Mutating a minibinder against a Lutibacter TonB-dependent receptor

The starting design is a helical minibinder of 93 residues, set against a TonB-dependent receptor from Lutibacter sp. (the sequence may cover just one domain). All structures and binding effects described here are computed, not measured.

Target: MKTFQLALLLFSSTLVHSQSYNIGSLLAGMHKNGEIKGVVFDNETNNQPLLFANVAVKNSSFTTTTNSDGSFLLKIKPGIYTLVFSFIGYKTIEVQNVKVIASETTEHNQTLLALNLESNISSVN

Starting design: MSPLELMKKAFKFLPEEIREQLKALAEMAPDEHVAELFMIVYKLLKRNPKVIRKYREEFKKLEGFNKEKAKKVLKERGIKSPVELIEFLEEAN

In silico complex, binder last:
């Protein structure tokens, strides 16, 4: 009788600690930032990297620019975002439904298309 | 005519919005990227029909122009920063 009751108590305590530890670890991981990374390419120069391209999260202040190799990195909370890729004299591209998962890296490479400046000259006057 | 002088003469044909965006980019860009800004402006000028119509032969002479050649031209003129480049391009001819 006593040894059976003691085994039951030890089993219950072990199970509760295991569940609590796993739940706490899972919840902490769910709140960590994820990453979005990629390379922006220039359609006009046979997909050479674009430096100074802007990568922004729509409806937020999150923004970055590309490096010399065309690369960018955004660290942002988990969620679903729209990315806006822009560059001087190029067509702005919106990429919807970019999913960011905690502690994971989402890769998105983007090619930008050069604009016809003749039509833009008309609108600027 | 030098590449810098050609770009200076052609710069006024860029739309005002594009020139303001270039100025803003120049203010944020590190000095080590002045040649890259040069190449950005060069590419924009080549896509402007008024510029190409007026300066076709000058741009033909620059076929194969690249960032390494831009670095040399900038060094020879003493232009060391993106802001200095845009200021040079905006000067009256």
């Amino acid at each position: 009788m006593k040894t059976f009751q003691l085994a039951l108590l030890l089993f219950s305590s072990t199970l509760v600690h295991s569940q609590s530890y796993n739940i706490g670890s899972l919840l902490a991981g769910m709140h960590k930032n994820g990453e979005i990374k990629g390379v922006v390419f220039d359609n006009e120069t046979n997909n050479q990297p674009l430096l100074f391209a802007n990568v922004a999260v729509k409806n937020s202040s999150f923004t970055t620019t590309t490096n010399s190799d065309g690369s960018f990195l955004l660290k942002i909370k988990p969620g679903i975002y729209t990315l806006v890729f822009s560059f001087i004299g190029y067509k702005t591209i919106e990429v919807q439904n970019v999913k960011v998962i905690a502690s994971e890296t989402t890769e998105h490479n983007q090619t930008l298309l050069a604009l016809n400046l003749e039509s833009n000259i008309s609108s600027v006057n | 005519m030098s590449p810098l002088e050609l770009m200076k003469k052609a710069f006024k044909f860029l739309p005002e919005e594009i020139r303001e965006q270039l100025k803003a980019l120049a203010e944020m860009a590190p000095d080590e990227h002045v040649a890259e800004l040069f190449m950005i402006v060069y590419k924009l000028l080549k896509r402007n029909p008024k510029v190409i119509r007026k300066y076709r032969e000058e741009f033909k002479k620059l076929e194969g122009f690249n960032k390494e050649k831009a670095k040399k031209v900038l060094k020879e003129r003493g232009i060391k920063s993106p802001v200095e480049l845009i200021e040079f391009l905006e000067e009256a001819n």

The binder's helix 2 lays Ile18, Gln21, Leu22 and Leu25 against Ile88, in a target loop. Leu25 also reaches target Phe52, on a strand, as do Ala29, Pro30 and His33 from the following binder loop. Along helix 3, Glu36 meets target Leu51, Ile40 meets target Phe87, and Leu44 meets target Ile88 and Leu117. Binder Arg47 forms a salt bridge with target Glu44 and hydrogen bonds to the target backbone, while Pro49 in helix 4 rests on target Glu118.

Each step mutates the working design, meaning the best so far. Mutated residues are always the binder's, and the partners named for them are the target's.

Step 1. Glutamate 17 goes to serine in helix 2, and proline 30 to tyrosine in the next loop. Glu17 has no lasting contact, while Pro30 lies against Phe52. The result is a predicted loss. Neither new residue holds on to the target, so the likely cost is the proline's contact, perhaps along with the stiffness it gives the loop.

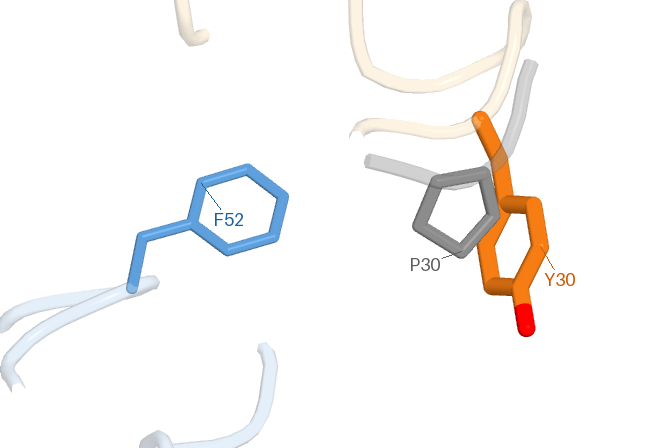
Proline 30 to tyrosine beside target Phe52, with the old side chain gray, the new one orange and the target blue. These views use one predicted model apiece and draw its polar contacts as dashes; some don't hold up in repeat predictions, and the text doesn't count them.

Step 2. The mutations are leucine 25 to phenylalanine, arginine 47 to asparagine, asparagine 48 to phenylalanine and proline 49 to lysine. Leu25 spans Phe52 and Ile88, Arg47 pairs with Glu44, loop residue Asn48 grazes Leu117 and Ile121, and Pro49 touches Glu118. By the model, this variant is far less likely to bind. It has no reliable placement on the target. Losing the salt bridge is one plausible cause among several.

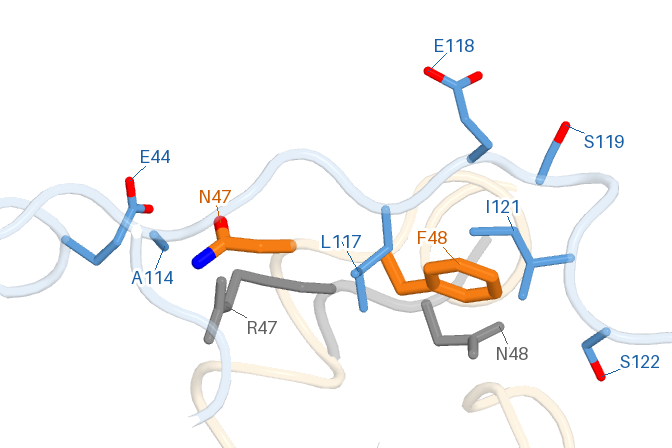
Arginine 47 to asparagine and asparagine 48 to phenylalanine, near target Glu44, Leu117 and Ile121.

Step 3. Here alanine 29 goes to glycine, histidine 33 to asparagine, asparagine 48 to arginine and lysine 50 to arginine. Ala29 and His33 touch Phe52, His33 also touches Leu51, and Asn48 and Lys50 brush Ile121. A large predicted loss follows, with no dependable bound structure. Trimming the side chains around Phe52 may contribute, but the added arginines could matter too.

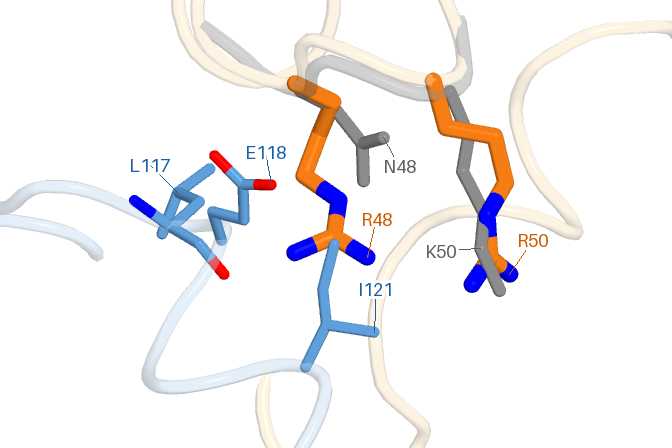
Asparagine 48 and lysine 50 to arginine, overlaid on the earlier pose near target Leu117, Glu118 and Ile121.

Step 4. Histidine 33 changes to tyrosine, and leucine 45 to isoleucine in helix 3. His33 covers Leu51 and Phe52, whereas Leu45 has no regular partner. The variant is predicted to bind more tightly and becomes the working design. Tyr33 keeps the same partners, and binder Arg47 gains a hydrogen bond to Tyr90. The larger ring probably suits this hydrophobic patch, though Ile45 may share the credit.

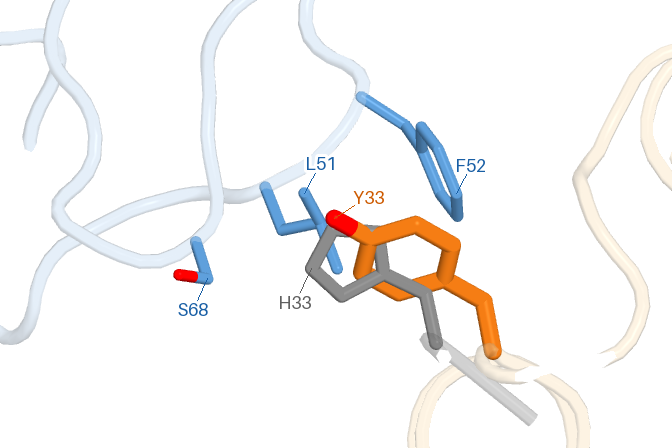
Histidine 33 to tyrosine, with target Leu51, Phe52 and Ser68.

Step 5. Proline 3 goes to valine in helix 1, and isoleucine 18 to valine. Of these, only Ile18 contacts the target, at Ile88. The pair is predicted to destabilize the complex. Val3 stays out of contact, and Val18 only skims Ile88 and Leu117, suggesting that valine is too short to pack well here.

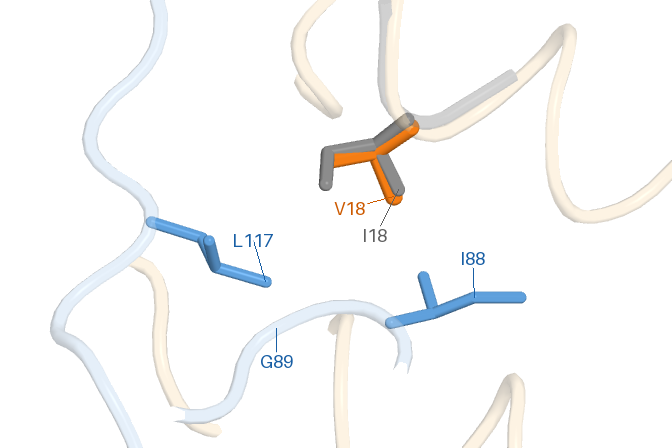
Isoleucine 18 to valine, with target Ile88, Gly89 and Leu117.

Step 6. This step takes phenylalanine 13 to tryptophan, arginine 47 to tyrosine, asparagine 48 to serine and lysine 50 to isoleucine. Phe13, in helix 1, and Lys50 lightly touch Ser119. Arg47 bonds with Glu44, Gly89 and Tyr90, and Asn48 now hydrogen bonds to the Leu117 backbone. Predicted binding is much weaker, and the model cannot place the binder with confidence. Disrupting the polar contacts at 47 and 48 is the likeliest explanation.

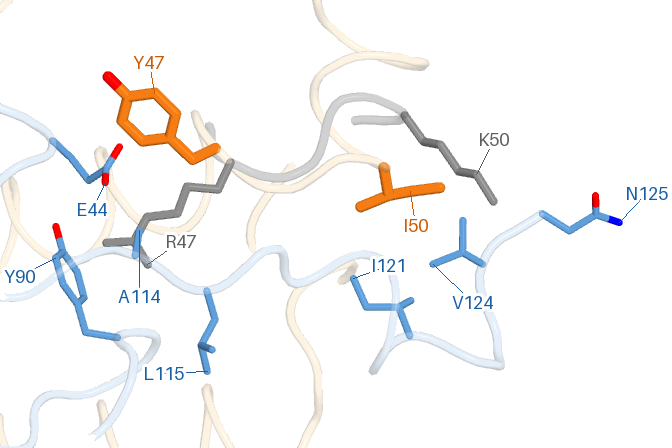
Arginine 47 to tyrosine and lysine 50 to isoleucine, near target Glu44, Tyr90 and Ile121.

Step 7. Leucine 25, on Phe52 and Ile88, changes to methionine, and proline 49, on Glu118, to asparagine. The predicted loss is large. Met25 keeps only Phe52, and Asn49 has no lasting contact. Binder Ile40 picks up Phe52, but Arg47 loses its bond to Tyr90. Both replacements are more flexible than the originals, which may loosen the fit.

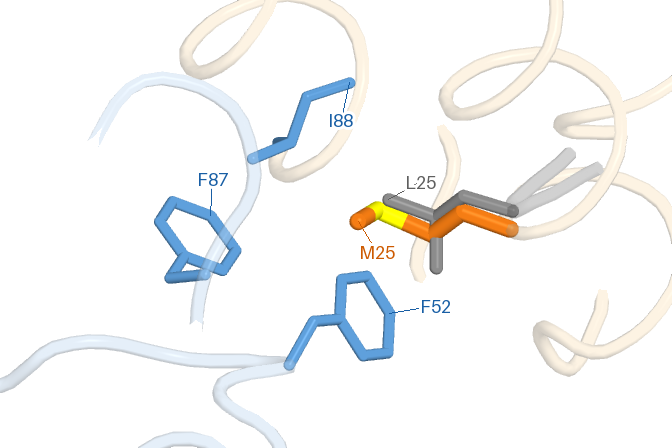
Leucine 25 to methionine, with target Phe52, Phe87 and Ile88.

Step 8. Glutamine 21 goes to phenylalanine and arginine 47 to glutamate. Gln21 leans on Ile88, and Arg47 makes the salt bridge to Glu44. The model finds binding far less likely and gives no trustworthy pose. Putting a negative charge beside Glu44 probably turns attraction into repulsion, although the effect of Phe21 cannot be separated out.

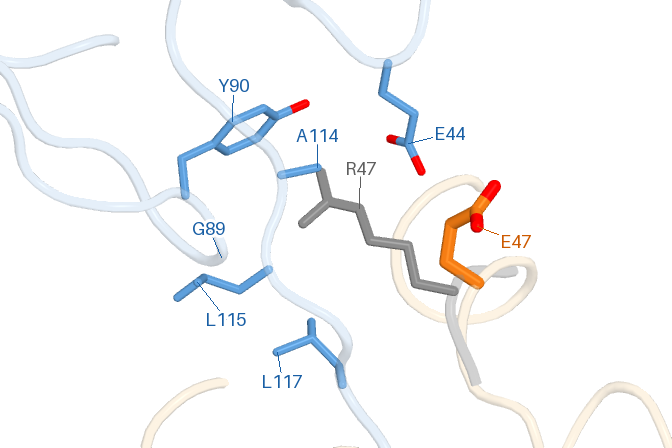
Arginine 47 to glutamate, overlaid on the earlier pose near target Glu44, Gly89 and Tyr90.

Step 9. In helix 3, lysine 43 changes to arginine and arginine 47 to phenylalanine. The originals form salt bridges with Asp42 and Glu44, respectively. This is predicted to destabilize the complex greatly. Arg43 keeps the Asp42 bridge and adds Thr45. Phe47 still lies against Glu44, Tyr90 and Ala114, but makes no salt bridge or hydrogen bonds, so bulk alone seems insufficient at 47.

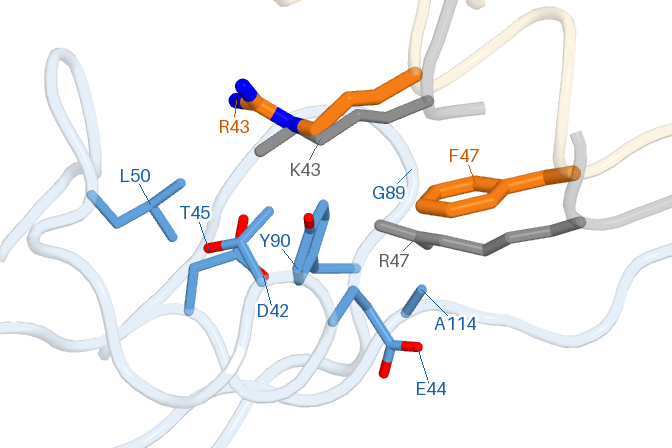
Arginine 47 to phenylalanine and lysine 43 to arginine, near target Asp42, Glu44, Thr45 and Tyr90.

Step 10. The mutations are lysine 43 to arginine, leucine 44 to isoleucine, and lysines 50 and 54, both in helix 4, to glutamate. Lys43 pairs with Asp42, Leu44 touches Ile88 and Leu117, Lys50 grazes Ser119 through Ile121, and Lys54 hydrogen bonds to Asn125. Predicted binding is about unchanged, so the working design stays. Arg43 trades Asp42 for Thr45, Ile44 keeps leucine's partners, Glu50 brushes Asn120, and Glu54 loses contact. Arg47's bond to Tyr90 also goes. These changes may be individually mild, or may offset one another.

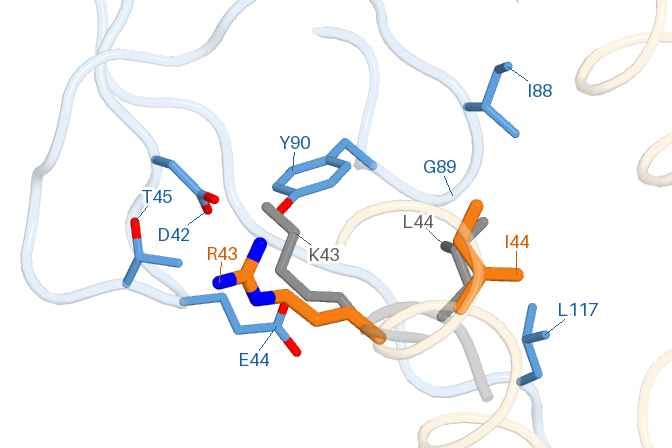
Lysine 43 to arginine and leucine 44 to isoleucine, near target Asp42, Thr45, Ile88 and Leu117.

Step 11. Alanine 29 goes to glycine and asparagine 48 to valine. Ala29 touches Phe52, while Asn48 sits against Leu117 and Glu118 and bonds to the Leu117 backbone. The variant is predicted to bind far more weakly. Gly29 loses Phe52, Val48 retains only packing with Leu117, and Arg47's bond to Tyr90 disappears. Either the missing methyl at 29 or the missing amide at 48 could be responsible.

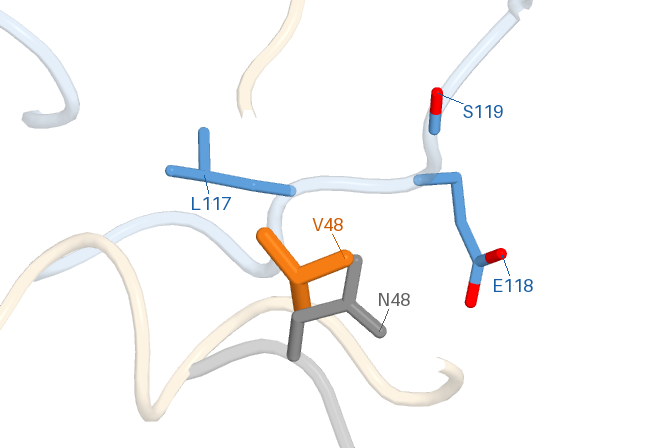
Asparagine 48 to valine, with target Leu117, Glu118 and Ser119.

Step 12. Tyrosine 33 changes to glutamate, asparagine 48 to leucine, proline 49 to alanine and lysine 50 to glutamate. Tyr33 covers Leu51 and Phe52, and the others lie along the target from Leu117 to Ile121. The outcome is a large predicted loss, without a credible pose. A carboxylate is presumably a poor match for the hydrophobic patch, though the other mutations may add to the damage.

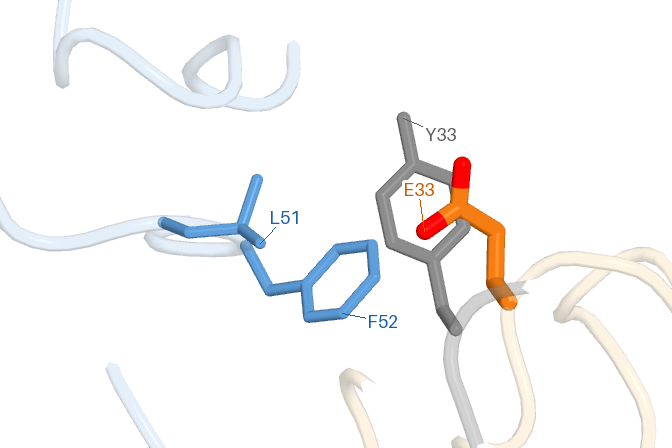
Tyrosine 33 to glutamate, with target Leu51 and Phe52.

Step 13. Glutamate 36, against Leu51, goes to phenylalanine, and leucine 44, against Ile88 and Leu117, to isoleucine. By the model, binding becomes much less likely. Phe36 reaches Leu51, Phe52 and Phe87, and Ile44 keeps its partners, but binder Leu25 shifts from Ile88 to Phe87 and Arg47 loses Tyr90. Since Ile44 appears tolerated in step 10, the new ring is the main suspect, perhaps wedging its neighbors out of position.

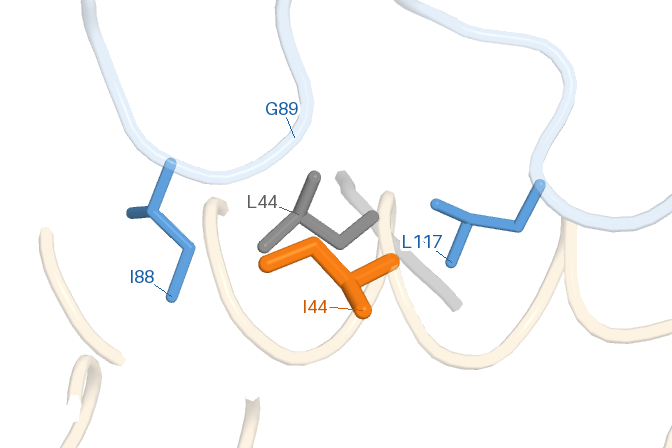
Leucine 44 to isoleucine, with target Ile88, Gly89 and Leu117.

Step 14. Lysine 43 changes to arginine and lysine 80 to serine. Lys43 bridges to Asp42, and Lys80 sits in a loop without steady contact. The pair is predicted to stabilize the complex, and both mutations enter the working design. Arg43 gives up the bridge and lies against Glu44 and Thr45. Its broad guanidinium group may fit that loop better, but steps 9 and 10 include it without a gain, and Ser80 may contribute.

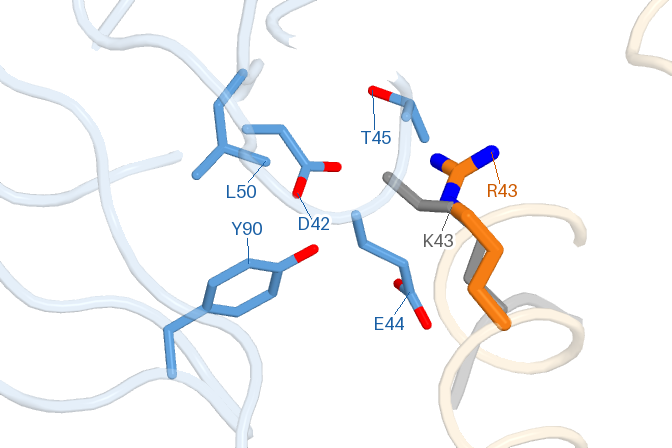
Lysine 43 to arginine, with target Asp42, Glu44 and Thr45.

Step 15. Leucine 25 goes to tyrosine and isoleucine 40 to glutamate. Leu25 touches Phe52 and Ile88, and Ile40 touches Phe87. Far weaker binding is predicted, and the binder's position becomes uncertain. Both mutations bring polar groups to a greasy surface, where a buried charge or an oversized ring would probably be costly.

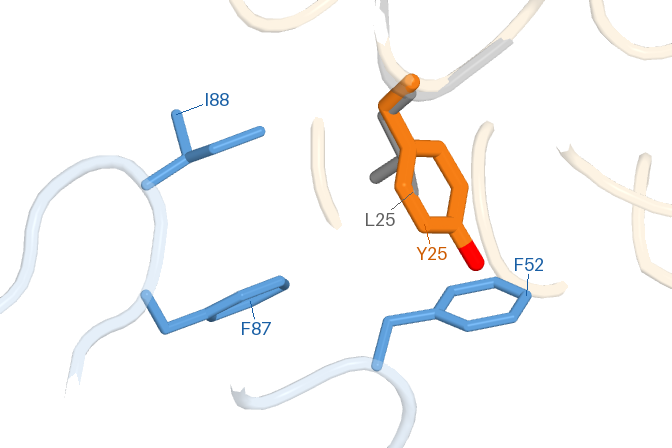
Leucine 25 to tyrosine, overlaid on the earlier pose near target Phe52, Phe87 and Ile88.

Step 16. Phenylalanine 13, now grazing Ser122, changes to valine, and leucine 25, on Phe52 and Ile88, to proline. This brings a large predicted loss, with no convincing bound arrangement. Proline lacks a backbone amide hydrogen, so it may distort helix 2 as well as remove leucine's packing.

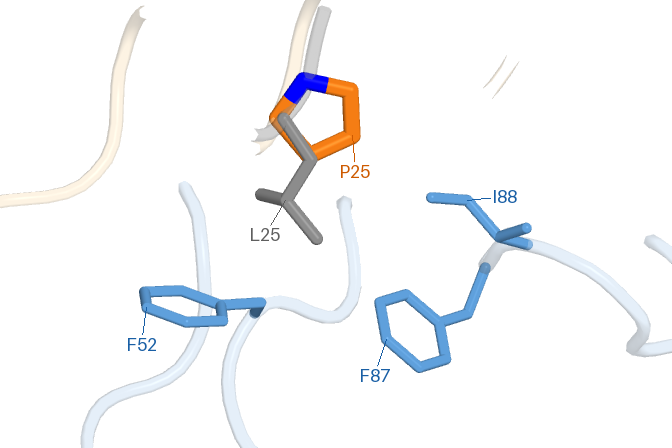
Leucine 25 to proline, overlaid on the earlier pose near target Phe52, Phe87 and Ile88.

Step 17. Arginine 43 goes to histidine and lysine 54 to tryptophan. Arg43 rests on Glu44 and Thr45, while Lys54 now touches Val124 and bonds to its backbone. The complex is predicted to be strongly destabilized. Neither replacement keeps a contact, and Arg47 loses its salt bridge, although binder Phe13 gains Ile121 and Ile18 gains Leu117. A long basic residue at 43 may help support the Glu44 pairing, but the change at 54 could also count.

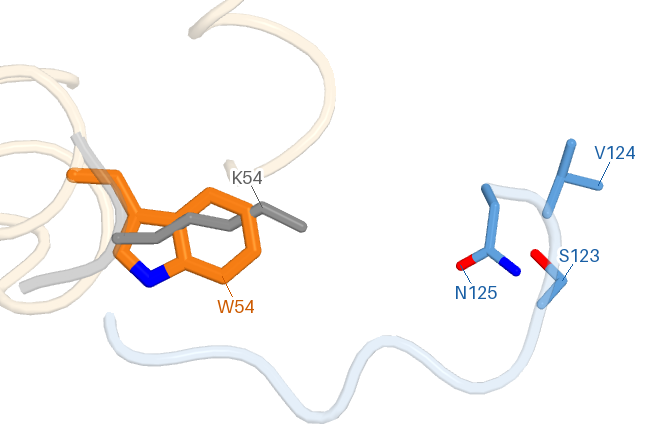
Lysine 54 to tryptophan, with target Ser123, Val124 and Asn125.

Step 18. This step takes methionine 7 to isoleucine and phenylalanine 13 to leucine in helix 1, valine 51 to alanine in helix 4, and lysine 67 to proline in helix 6. Only Phe13 touches the target, faintly, at Ser122. The result is a predicted gain, and all four join the working design. None of the new residues makes a lasting contact, though binder Pro30 regains Phe52. The contacts do not readily explain this gain.

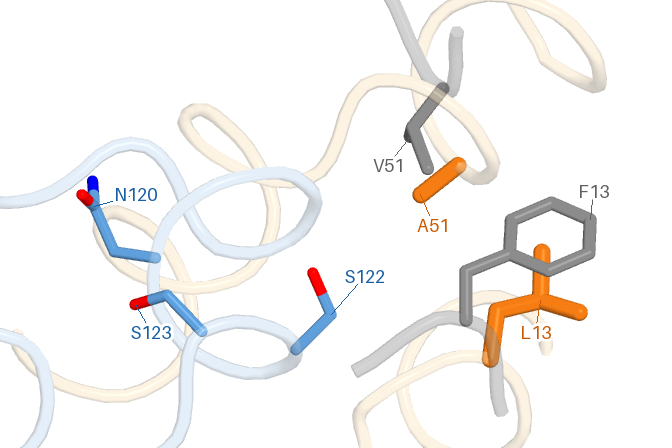
Phenylalanine 13 to leucine and valine 51 to alanine, near target Asn120, Ser122 and Ser123.

Step 19. Leucine 25 changes to phenylalanine and arginine 47 to valine. Leu25 now contacts Phe52, Phe87 and Ile88, while Arg47 pairs with Glu44 and bonds to the backbone of Gly89, Leu115 and Leu117. The variant is far less likely to bind, by the model, and no reliable pose emerges. Valine cannot supply arginine's reach or charge, which probably matters, and Phe25 may crowd its site.

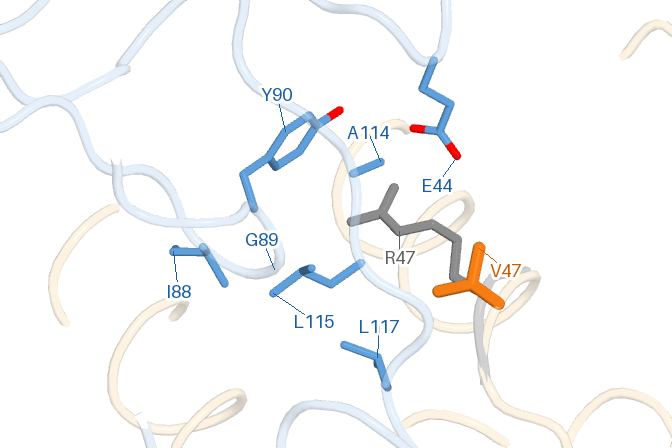
Arginine 47 to valine, overlaid on the earlier pose near target Glu44, Gly89, Leu115 and Leu117.

The best design is the one from step 18. It carries Ile7, Leu13, Tyr33, Arg43, Ile45, Ala51, Pro67 and Ser80, has a confidently modelled interface, and is predicted to bind far more tightly than the start.

Final design: MSPLELIKKAFKLLPEEIREQLKALAEMAPDEYVAELFMIVYRLIKRNPKAIRKYREEFKKLEGFNPEKAKKVLKERGISSPVELIEFLEEAN

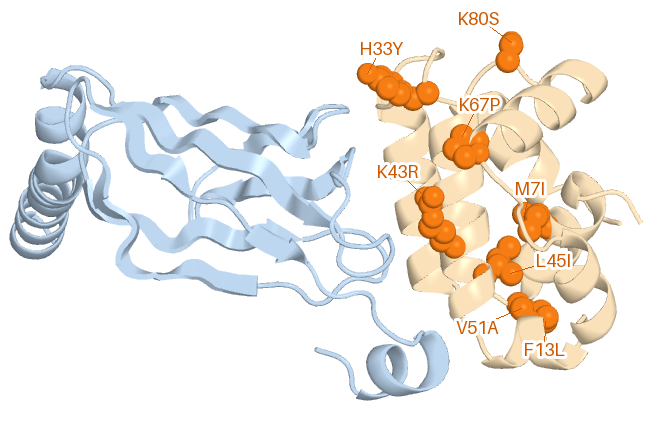
The final complex, with the target pale blue, the binder pale orange and the side chains that differ from the start as orange spheres.

For this target, the predictions favor a hydrophobic face with a polar anchor beside it. The anchor is binder Arg47, which pairs with target Glu44 and hydrogen bonds to the target backbone. Every variant replacing it shows a large predicted loss, although each carries other mutations. Nearby, the predictions favor a long basic residue at binder position 43, arginine in the best design, and keeping Asn48 and Pro49.

On the hydrophobic face, they favor leucine at 25 against target Phe52, Phe87 and Ile88, supported by aliphatic side chains at binder positions 18, 22, 40 and 44 and by Gln21. Around target Leu51 and Phe52, they favor an aromatic residue at 33, tyrosine in the best design, with binder Ala29, Pro30 and Glu36 left in place.

Judging from these combined mutations, avoid negative charge at 33, 40 or 47, smaller side chains at 18 or 29, aromatic rings at 25 or 36, and methionine or proline at 25. An added contact does not ensure a predicted gain, especially when existing ones are lost along the way.